The starting design is a 64-residue helical minibinder directed at PTS glucose transporter subunit IIA from Staphylococcaceae.

Target sequence: MYSVADGEAMNIEQVNDPVFSQKMMGEGFAVKPADETVVAPVDGEIVSIFPTKHAIGIKTAEGIEVLVHMGIETVSMTKPASRVVVNDGQKVKAGDTLAIMDIEAVQSEGKDTTIIVVITNSERVESLTLDKSGQVAKAEKIGYIEI

Starting design: MRRRVLARKEELRQAYGDDPNFQRLVIFVNDLIAYAQYDGSPDDSFPFRAAFRALERFRRLAQQ

The two are predicted to dock like this:
Amino acid sequence: MYSVADGEAMNIEQVNDPVFSQKMMGEGFAVKPADETVVAPVDGEIVSIFPTKHAIGIKTAEGIEVLVHMGIETVSMTKPASRVVVNDGQKVKAGDTLAIMDIEAVQSEGKDTTIIVVITNSERVESLTLDKSGQVAKAEKIGYIEI
Amino acid sequence: MRRRVLARKEELRQAYGDDPNFQRLVIFVNDLIAYAQYDGSPDDSFPFRAAFRALERFRRLAQQ
């Protein structure tokens, strides 16, 4: 499991949205981005790109389903939250660029830019271990998943 | 899975419709459903499964 952006990594419980912080969407982590580039946190296949470009779903070879959610409440934006540079069905490796987040657009609509990474089928995971918080680089290893 | 998601959403709305956390969760669930309908996703696909799991997690938390 790798950081999705340059920035500040934090535990999912620190996210300012109870849907994520209470783990209703699953186990995960968050990164407050310092830069617009968003990269894959895992190896896998792109299985969803939301129309508003706020979220991207990745399915690993082991069947783990990971959602990369760019910002908080960004589903309600009138402008795209990002420019997505991958396609449905595309195979990616951790660190491959997924999107260029439109940080100015997100901020201009009053939204938090924090990027959230959740395992939506966390019941299939024995544990998610996060070894790092605070300052991280994109594609930096920050933890691992045990199935 | 679409029917199960909609049925569970309505069941929880009847019990927790005034809960601010449920109201916020419904926004995410509706987004997942709309994506699945937009993309023509199969009934047993990522968005429907994610929505159902999220509703079940809320229910378990609310019963604590």

The binder's second helix lies across the target's Val19, Phe20 and Phe50, while its third helix runs from the strand bearing Glu65 and Leu67 to the loops bearing Met24 and Glu123. Binder arginines form salt bridges with acidic target residues along both helices. All structures here are predicted, and every verdict on binding is computed from them rather than measured.

## Mutant 1: Y35T

Tyr35, on the binder's second helix, covers the target's Ser48, Ile49, Phe50 and Pro51. With threonine in its place the modelled interface improves, and this mutant becomes the working design. Thr35 reaches only Phe50 and Pro51, while the binder's Phe46 trades the target's Thr120 for Val47 and Val66. The smaller residue may let the neighbouring helix settle differently.

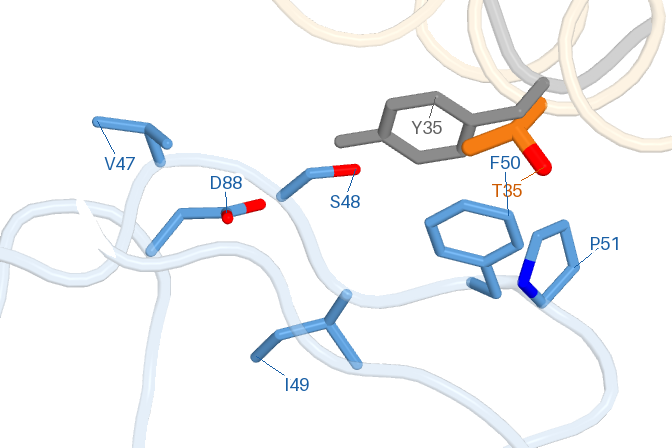
Y35T, with the old side chain in gray, the new one in orange, and target residues including Ser48, Phe50 and Pro51 in blue. Dashes in these pictures mark polar contacts in a single prediction; a bond that most other predictions lack is treated as absent in the text.

## Mutant 2: F28Y

The ring of binder Phe28 rests among the target's Asp17, Val19, Phe20 and His69. Adding a hydroxyl is expected to help, so F28Y is kept. Tyr28 loses touch with His69 in this model but retains the other contacts and hydrogen-bonds to Asp17. Tyrosine probably suits a hydrophobic patch with a carboxylate at its rim.

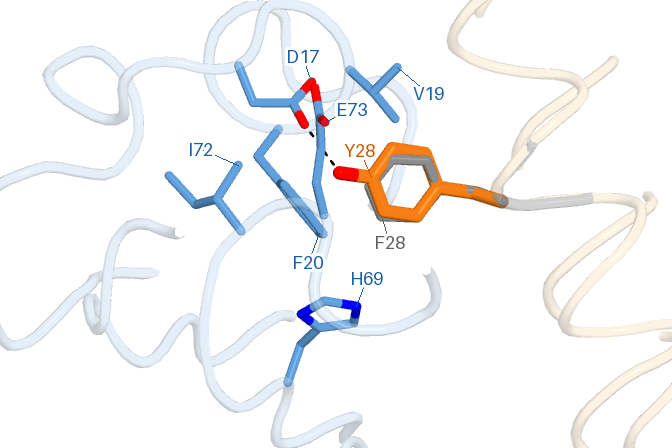
F28Y beside the target's Asp17, Val19, Phe20 and His69.

## Mutant 3: R57D

Arg57, on the binder's third helix, hydrogen-bonds to the target backbone at Met24 and Thr120, lies against Met24 and Gly26, and pairs with Glu123. On mutation to aspartate the modelled interface deteriorates sharply, and arginine stays. Asp57 keeps only a contact with Met24, and Glu123 also loses the binder's Arg60, pairing with Arg53 instead. The likely cost is lost hydrogen bonding, compounded by a negative charge near a glutamate.

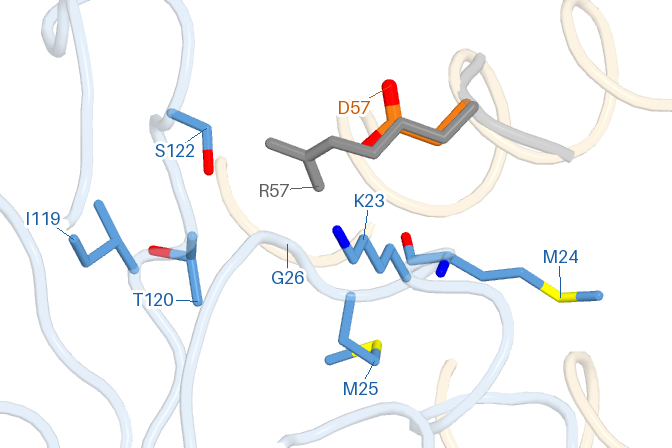
R57D with the target's Met24, Gly26 and Thr120.

## Mutant 4: L61F

Near the binder's C-terminus, Leu61 grazes the target's Gln22 and Met24. The phenylalanine mutant is less likely to bind, by the model, and is set aside. Its ring brushes only Gln22, although binder Phe46 gains the target's Ser48. A rigid ring may fit this edge poorly, but such faint contacts explain little.

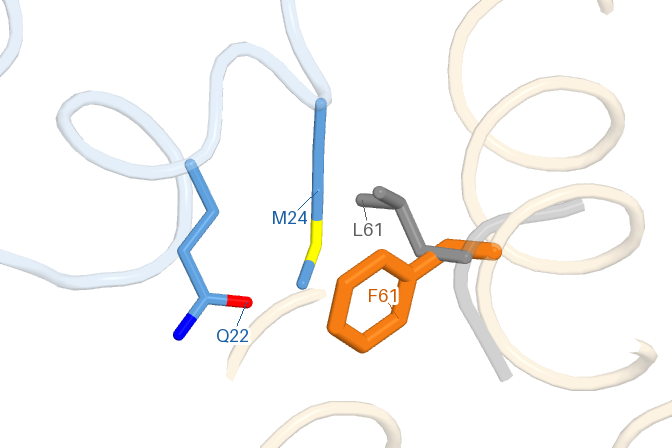
L61F next to the target's Gln22 and Met24.

## Mutant 5: P47E

Pro47, early in the binder's third helix, makes glancing contact with the target's Ser48. Glutamate here improves the modelled interface and joins the working design. Glu47 hydrogen-bonds to Ser48, and its neighbour Phe46 now meets that serine too. The new bond is a plausible cause, though removing proline's constraint on the backbone could also contribute.

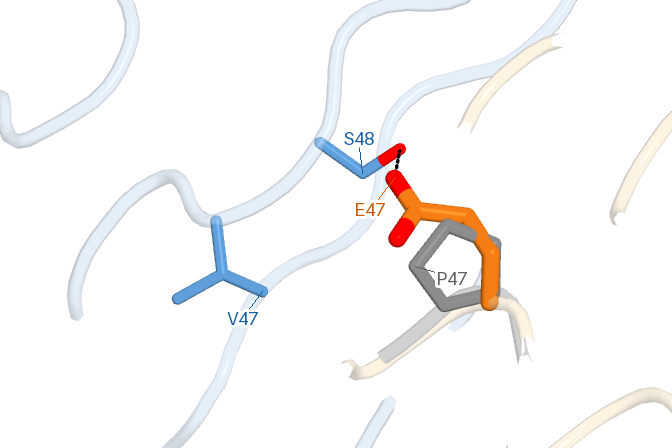
P47E with the target's Val47 and Ser48.

## Mutant 6: R53L

The binder's Arg53 forms a salt bridge with the target's Glu65 and leans on Asn121. Leucine leaves the modelled interface about as good as before and is not adopted. It preserves the Asn121 contact without the bridge, which suggests that this ion pair adds little net benefit.

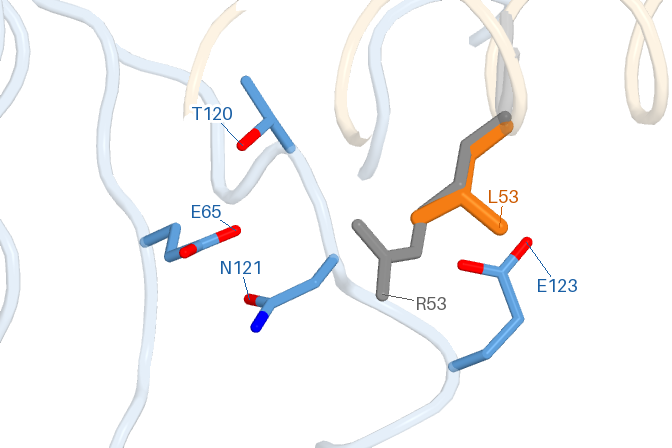
R53L near the target's Glu65, Asn121 and Glu123.

## Mutant 7: R57G

This mutation removes the side chain of binder Arg57, which links the target's Met24, Thr120 and Glu123. It is expected to hurt, and the working design is unchanged. Gly57 scarcely reaches Met24. Elsewhere, binder Arg53 pairs with Glu123, and Leu61 sits more firmly against Gln22 and Met24. These gains apparently cannot replace arginine's bonds, and glycine may also weaken the helix.

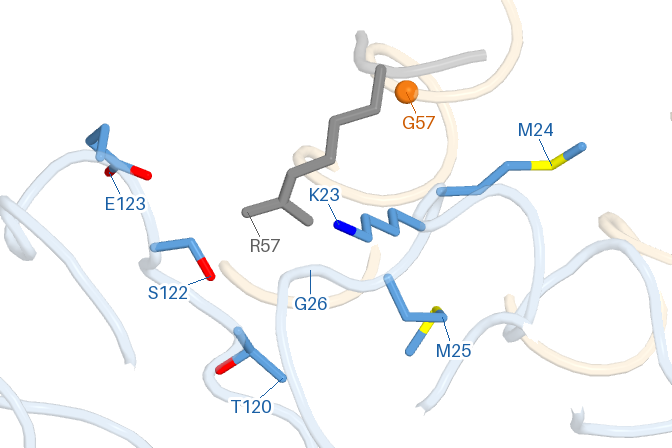
R57G amid the target's Met24, Thr120 and Glu123.

## Mutant 8: Y28R

In the working design, Tyr28 hydrogen-bonds to the target's Asp17 and contacts Val19, Phe20 and His69. Arginine makes binding less likely, by the model, so tyrosine remains. Arg28 touches only the target's Met25, and binder Arg24 loses close contact with Asp17 and Val19, though Arg53 gains a bridge to Glu123. Despite the nearby acids, a flexible cation seems a poor substitute for a ring on this patch.

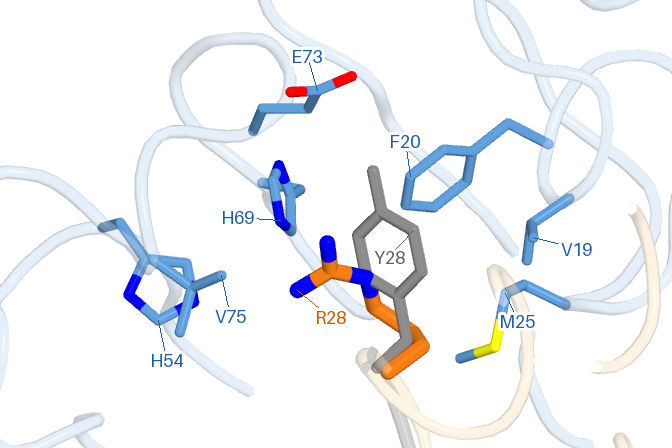
Y28R with the target's Val19, Phe20, Met25 and His69.

## Mutant 9: R53M

Methionine replaces binder Arg53, the partner of the target's Glu65 and Asn121. The prediction hardly changes, and the mutation is not carried forward. Met53 leaves both partners and rests against the target's Glu123. As with leucine, the position appears able to do without its charge.

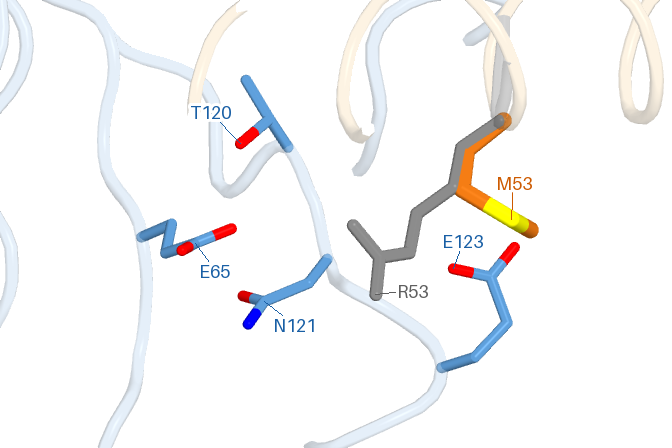
R53M beside the target's Glu65, Asn121 and Glu123.

## Mutant 10: F46M

Binder Phe46 nestles against the target's strands at Val47, Ser48, Gly57, Glu65, Val66 and Leu67. Methionine is expected neither to help nor to hurt, and phenylalanine is retained. Met46 reaches all of these except Ser48, while binder Arg53 adds a bridge to Glu123. A large nonpolar side chain seems sufficient, even without a ring.

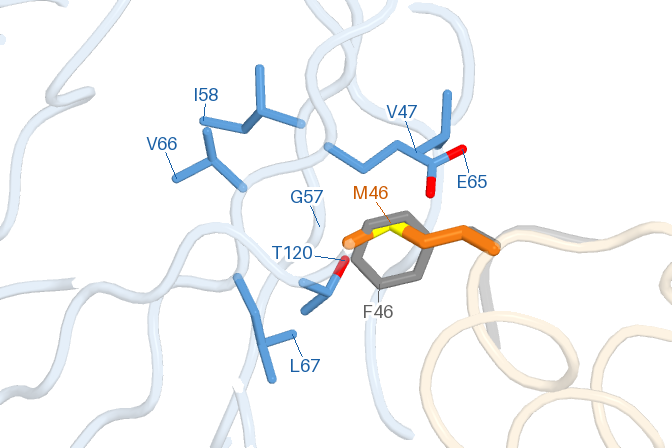
F46M against the target's Val47, Gly57, Val66 and Leu67.

## Mutant 11: Y38F

Tyr38 of the binder lies against the target's Pro51. Without its hydroxyl the modelled interface holds steady, and the working design keeps tyrosine. Phe38 makes the same contact, and binder Arg57 picks up the target's Gly26. Aromatic rings often sit well on proline, so the ring is probably the useful part.

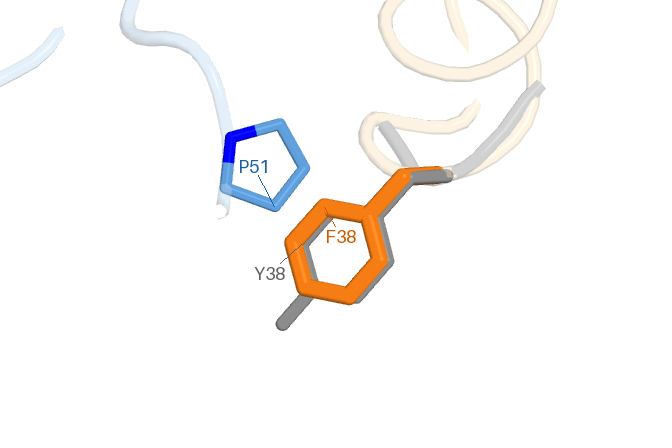
Y38F and the target's Pro51.

## Mutant 12: R57V

Valine takes the place of binder Arg57, which bonds to the target's Glu123 and the backbone of Met24 and Thr120. The modelled interface deteriorates, and the mutant is dropped. Val57 still touches Met24, and binder Arg53 moves onto Glu123. Nonpolar contact alone seems inadequate: like aspartate and glycine, valine lacks arginine's reach and side-chain hydrogen-bond donors.

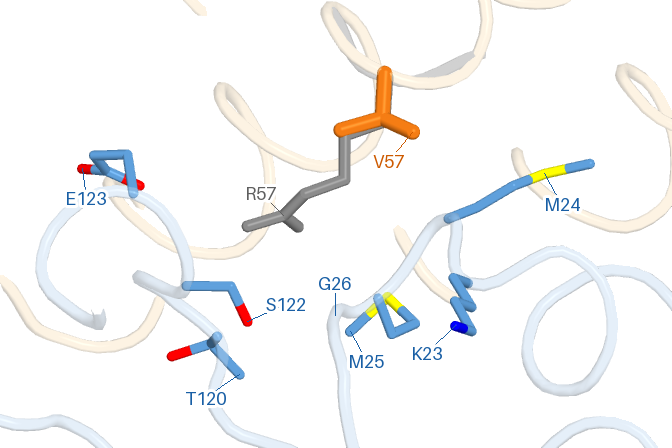
R57V with the target's Met24, Thr120 and Glu123.

## Mutant 13: L61Y

Binder Leu61, in light contact with the target's Gln22 and Met24, becomes tyrosine. By the model this mutant is less likely to bind, so leucine stays. Tyr61 settles against Gln22 but leaves Met24, and binder Asn21 loses the target's Pro18. The bulky ring may disturb how this end of the binder sits.

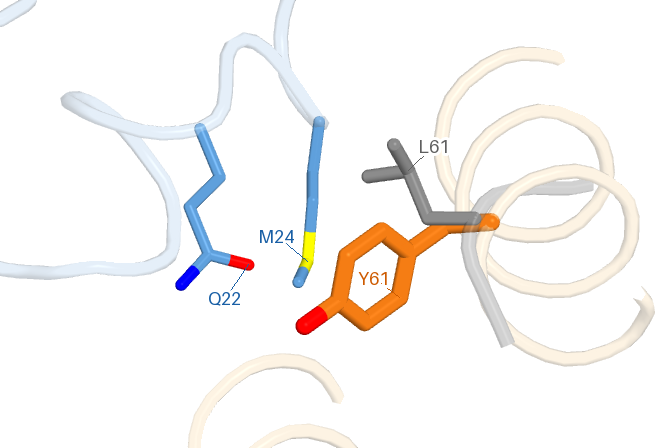
L61Y beside the target's Gln22 and Met24.

## Mutant 14: D31F

Asp31, on the binder's second helix, hydrogen-bonds to the target's His54 and touches Phe50 and Val75. Phenylalanine is expected to hurt and is not kept. Phe31 contacts only Val75. Although the neighbours are partly hydrophobic, the site appears to prefer a compact polar partner for the histidine.

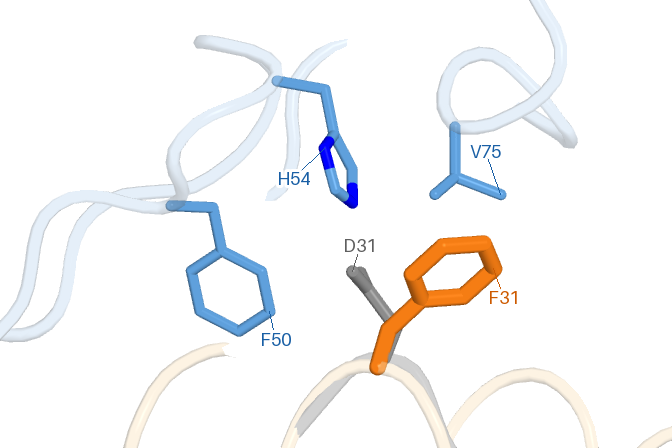
D31F among the target's Phe50, His54 and Val75.

## Mutant 15: R49W

Binder Arg49 pairs with the target's Glu65 but also lies close to its positively charged Lys59. The modelled interface improves with tryptophan, which enters the working design. Trp49 has no consistent contact with the target. The gain may therefore come from relieving repulsion with Lys59, even at the price of a salt bridge.

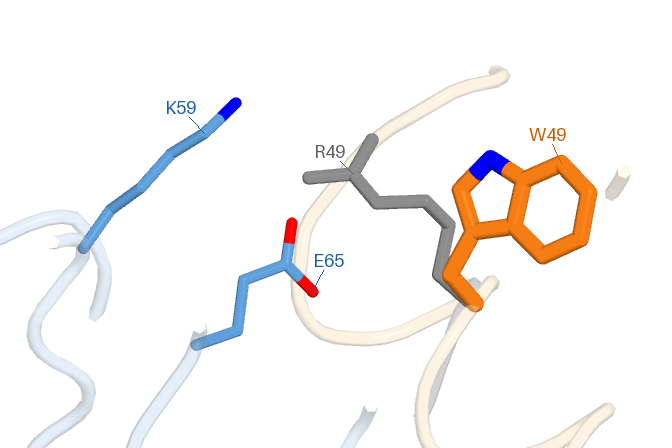
R49W with the target's Lys59 and Glu65.

## Mutant 16: L61F

With Glu47 and Trp49 now in the binder, phenylalanine again replaces Leu61, which still skims the target's Gln22 and Met24. The modelled interface deteriorates here too, and leucine is retained. Phe61 rests on Gln22 without reaching Met24, and binder Tyr28 loses the target's His69. Every aromatic mutant at this position gives up the light Met24 contact, a possible common cause.

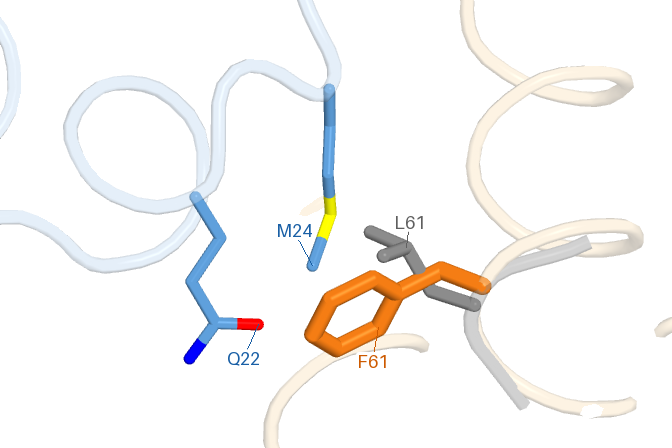
L61F with the target's Gln22 and Met24.

## Mutant 17: F46K

Lysine replaces binder Phe46 in its seat against the target's Val47, Gly57, Val66, Leu67 and their neighbours. Binding becomes far less likely, by the model, and the mutation is rejected. Lys46 engages only Val47, hydrogen-bonding to its backbone. Binder Tyr28 also loses His69, and Arg53 its bridge to Glu65. Since the similarly flexible methionine is tolerated, the probable fault is a charge in a largely nonpolar site.

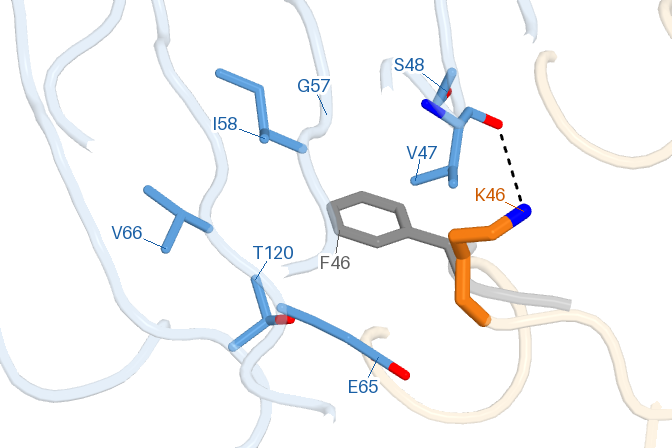
F46K near the target's Val47, Gly57, Glu65 and Val66.

## Mutant 18: D39R

Asp39, on the binder's second helix, sits near another carboxylate, the target's Asp88. Reversing the charge is expected to help, and D39R is kept. Arg39 forms a salt bridge with Asp88, hydrogen-bonds to the target backbone at Val47 and lies along Ser48. Turning repulsion into attraction probably contributes, as may the longer reach.

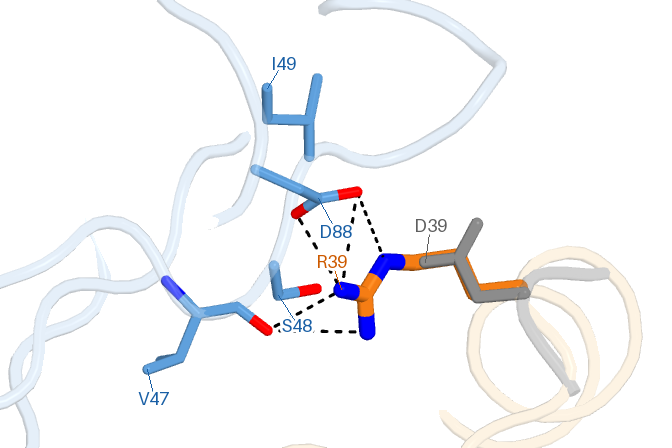
D39R with the target's Val47, Ser48 and Asp88.

## The resulting design

The best design overall is Y35T/F28Y/P47E/R49W/D39R. By the model it is far more likely to bind than the start, and its interface is predicted with confidence.

Final sequence: MRRRVLARKEELRQAYGDDPNFQRLVIYVNDLIATAQYRGSPDDSFEFWAAFRALERFRRLAQQ

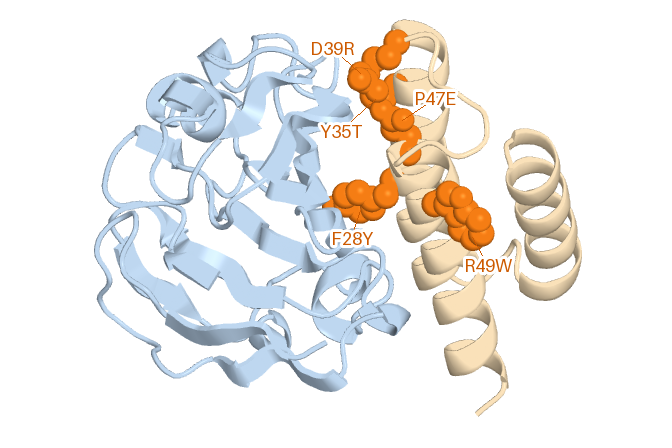
The whole final complex, with the target in pale blue, the binder in pale orange and the side chains that differ from the start as orange spheres.

## What this target wants

The predictions favor two anchors on the binder's third helix. One is a large nonpolar residue at position 46, phenylalanine or methionine, against the target's strands. The other is arginine at 57, reaching the target's Glu123 and the backbone of Met24 and Thr120. On the second helix they favor tyrosine at 28, covering the target's Val19 and Phe20 while bonding to Asp17, and aspartate at 31 as a partner for His54.

Around this core, the model prefers the smaller threonine to tyrosine at binder position 35, arginine at 39 facing the target's Asp88, glutamate at 47 for Ser48, and uncharged tryptophan at 49, where arginine sits near Lys59. Position 53 tolerates leucine or methionine, and position 38 needs no hydroxyl. The changes predicted to hurt are lysine at 46, a short or especially an acidic residue at 57, arginine at 28, phenylalanine at 31, and an aromatic ring in place of leucine at 61.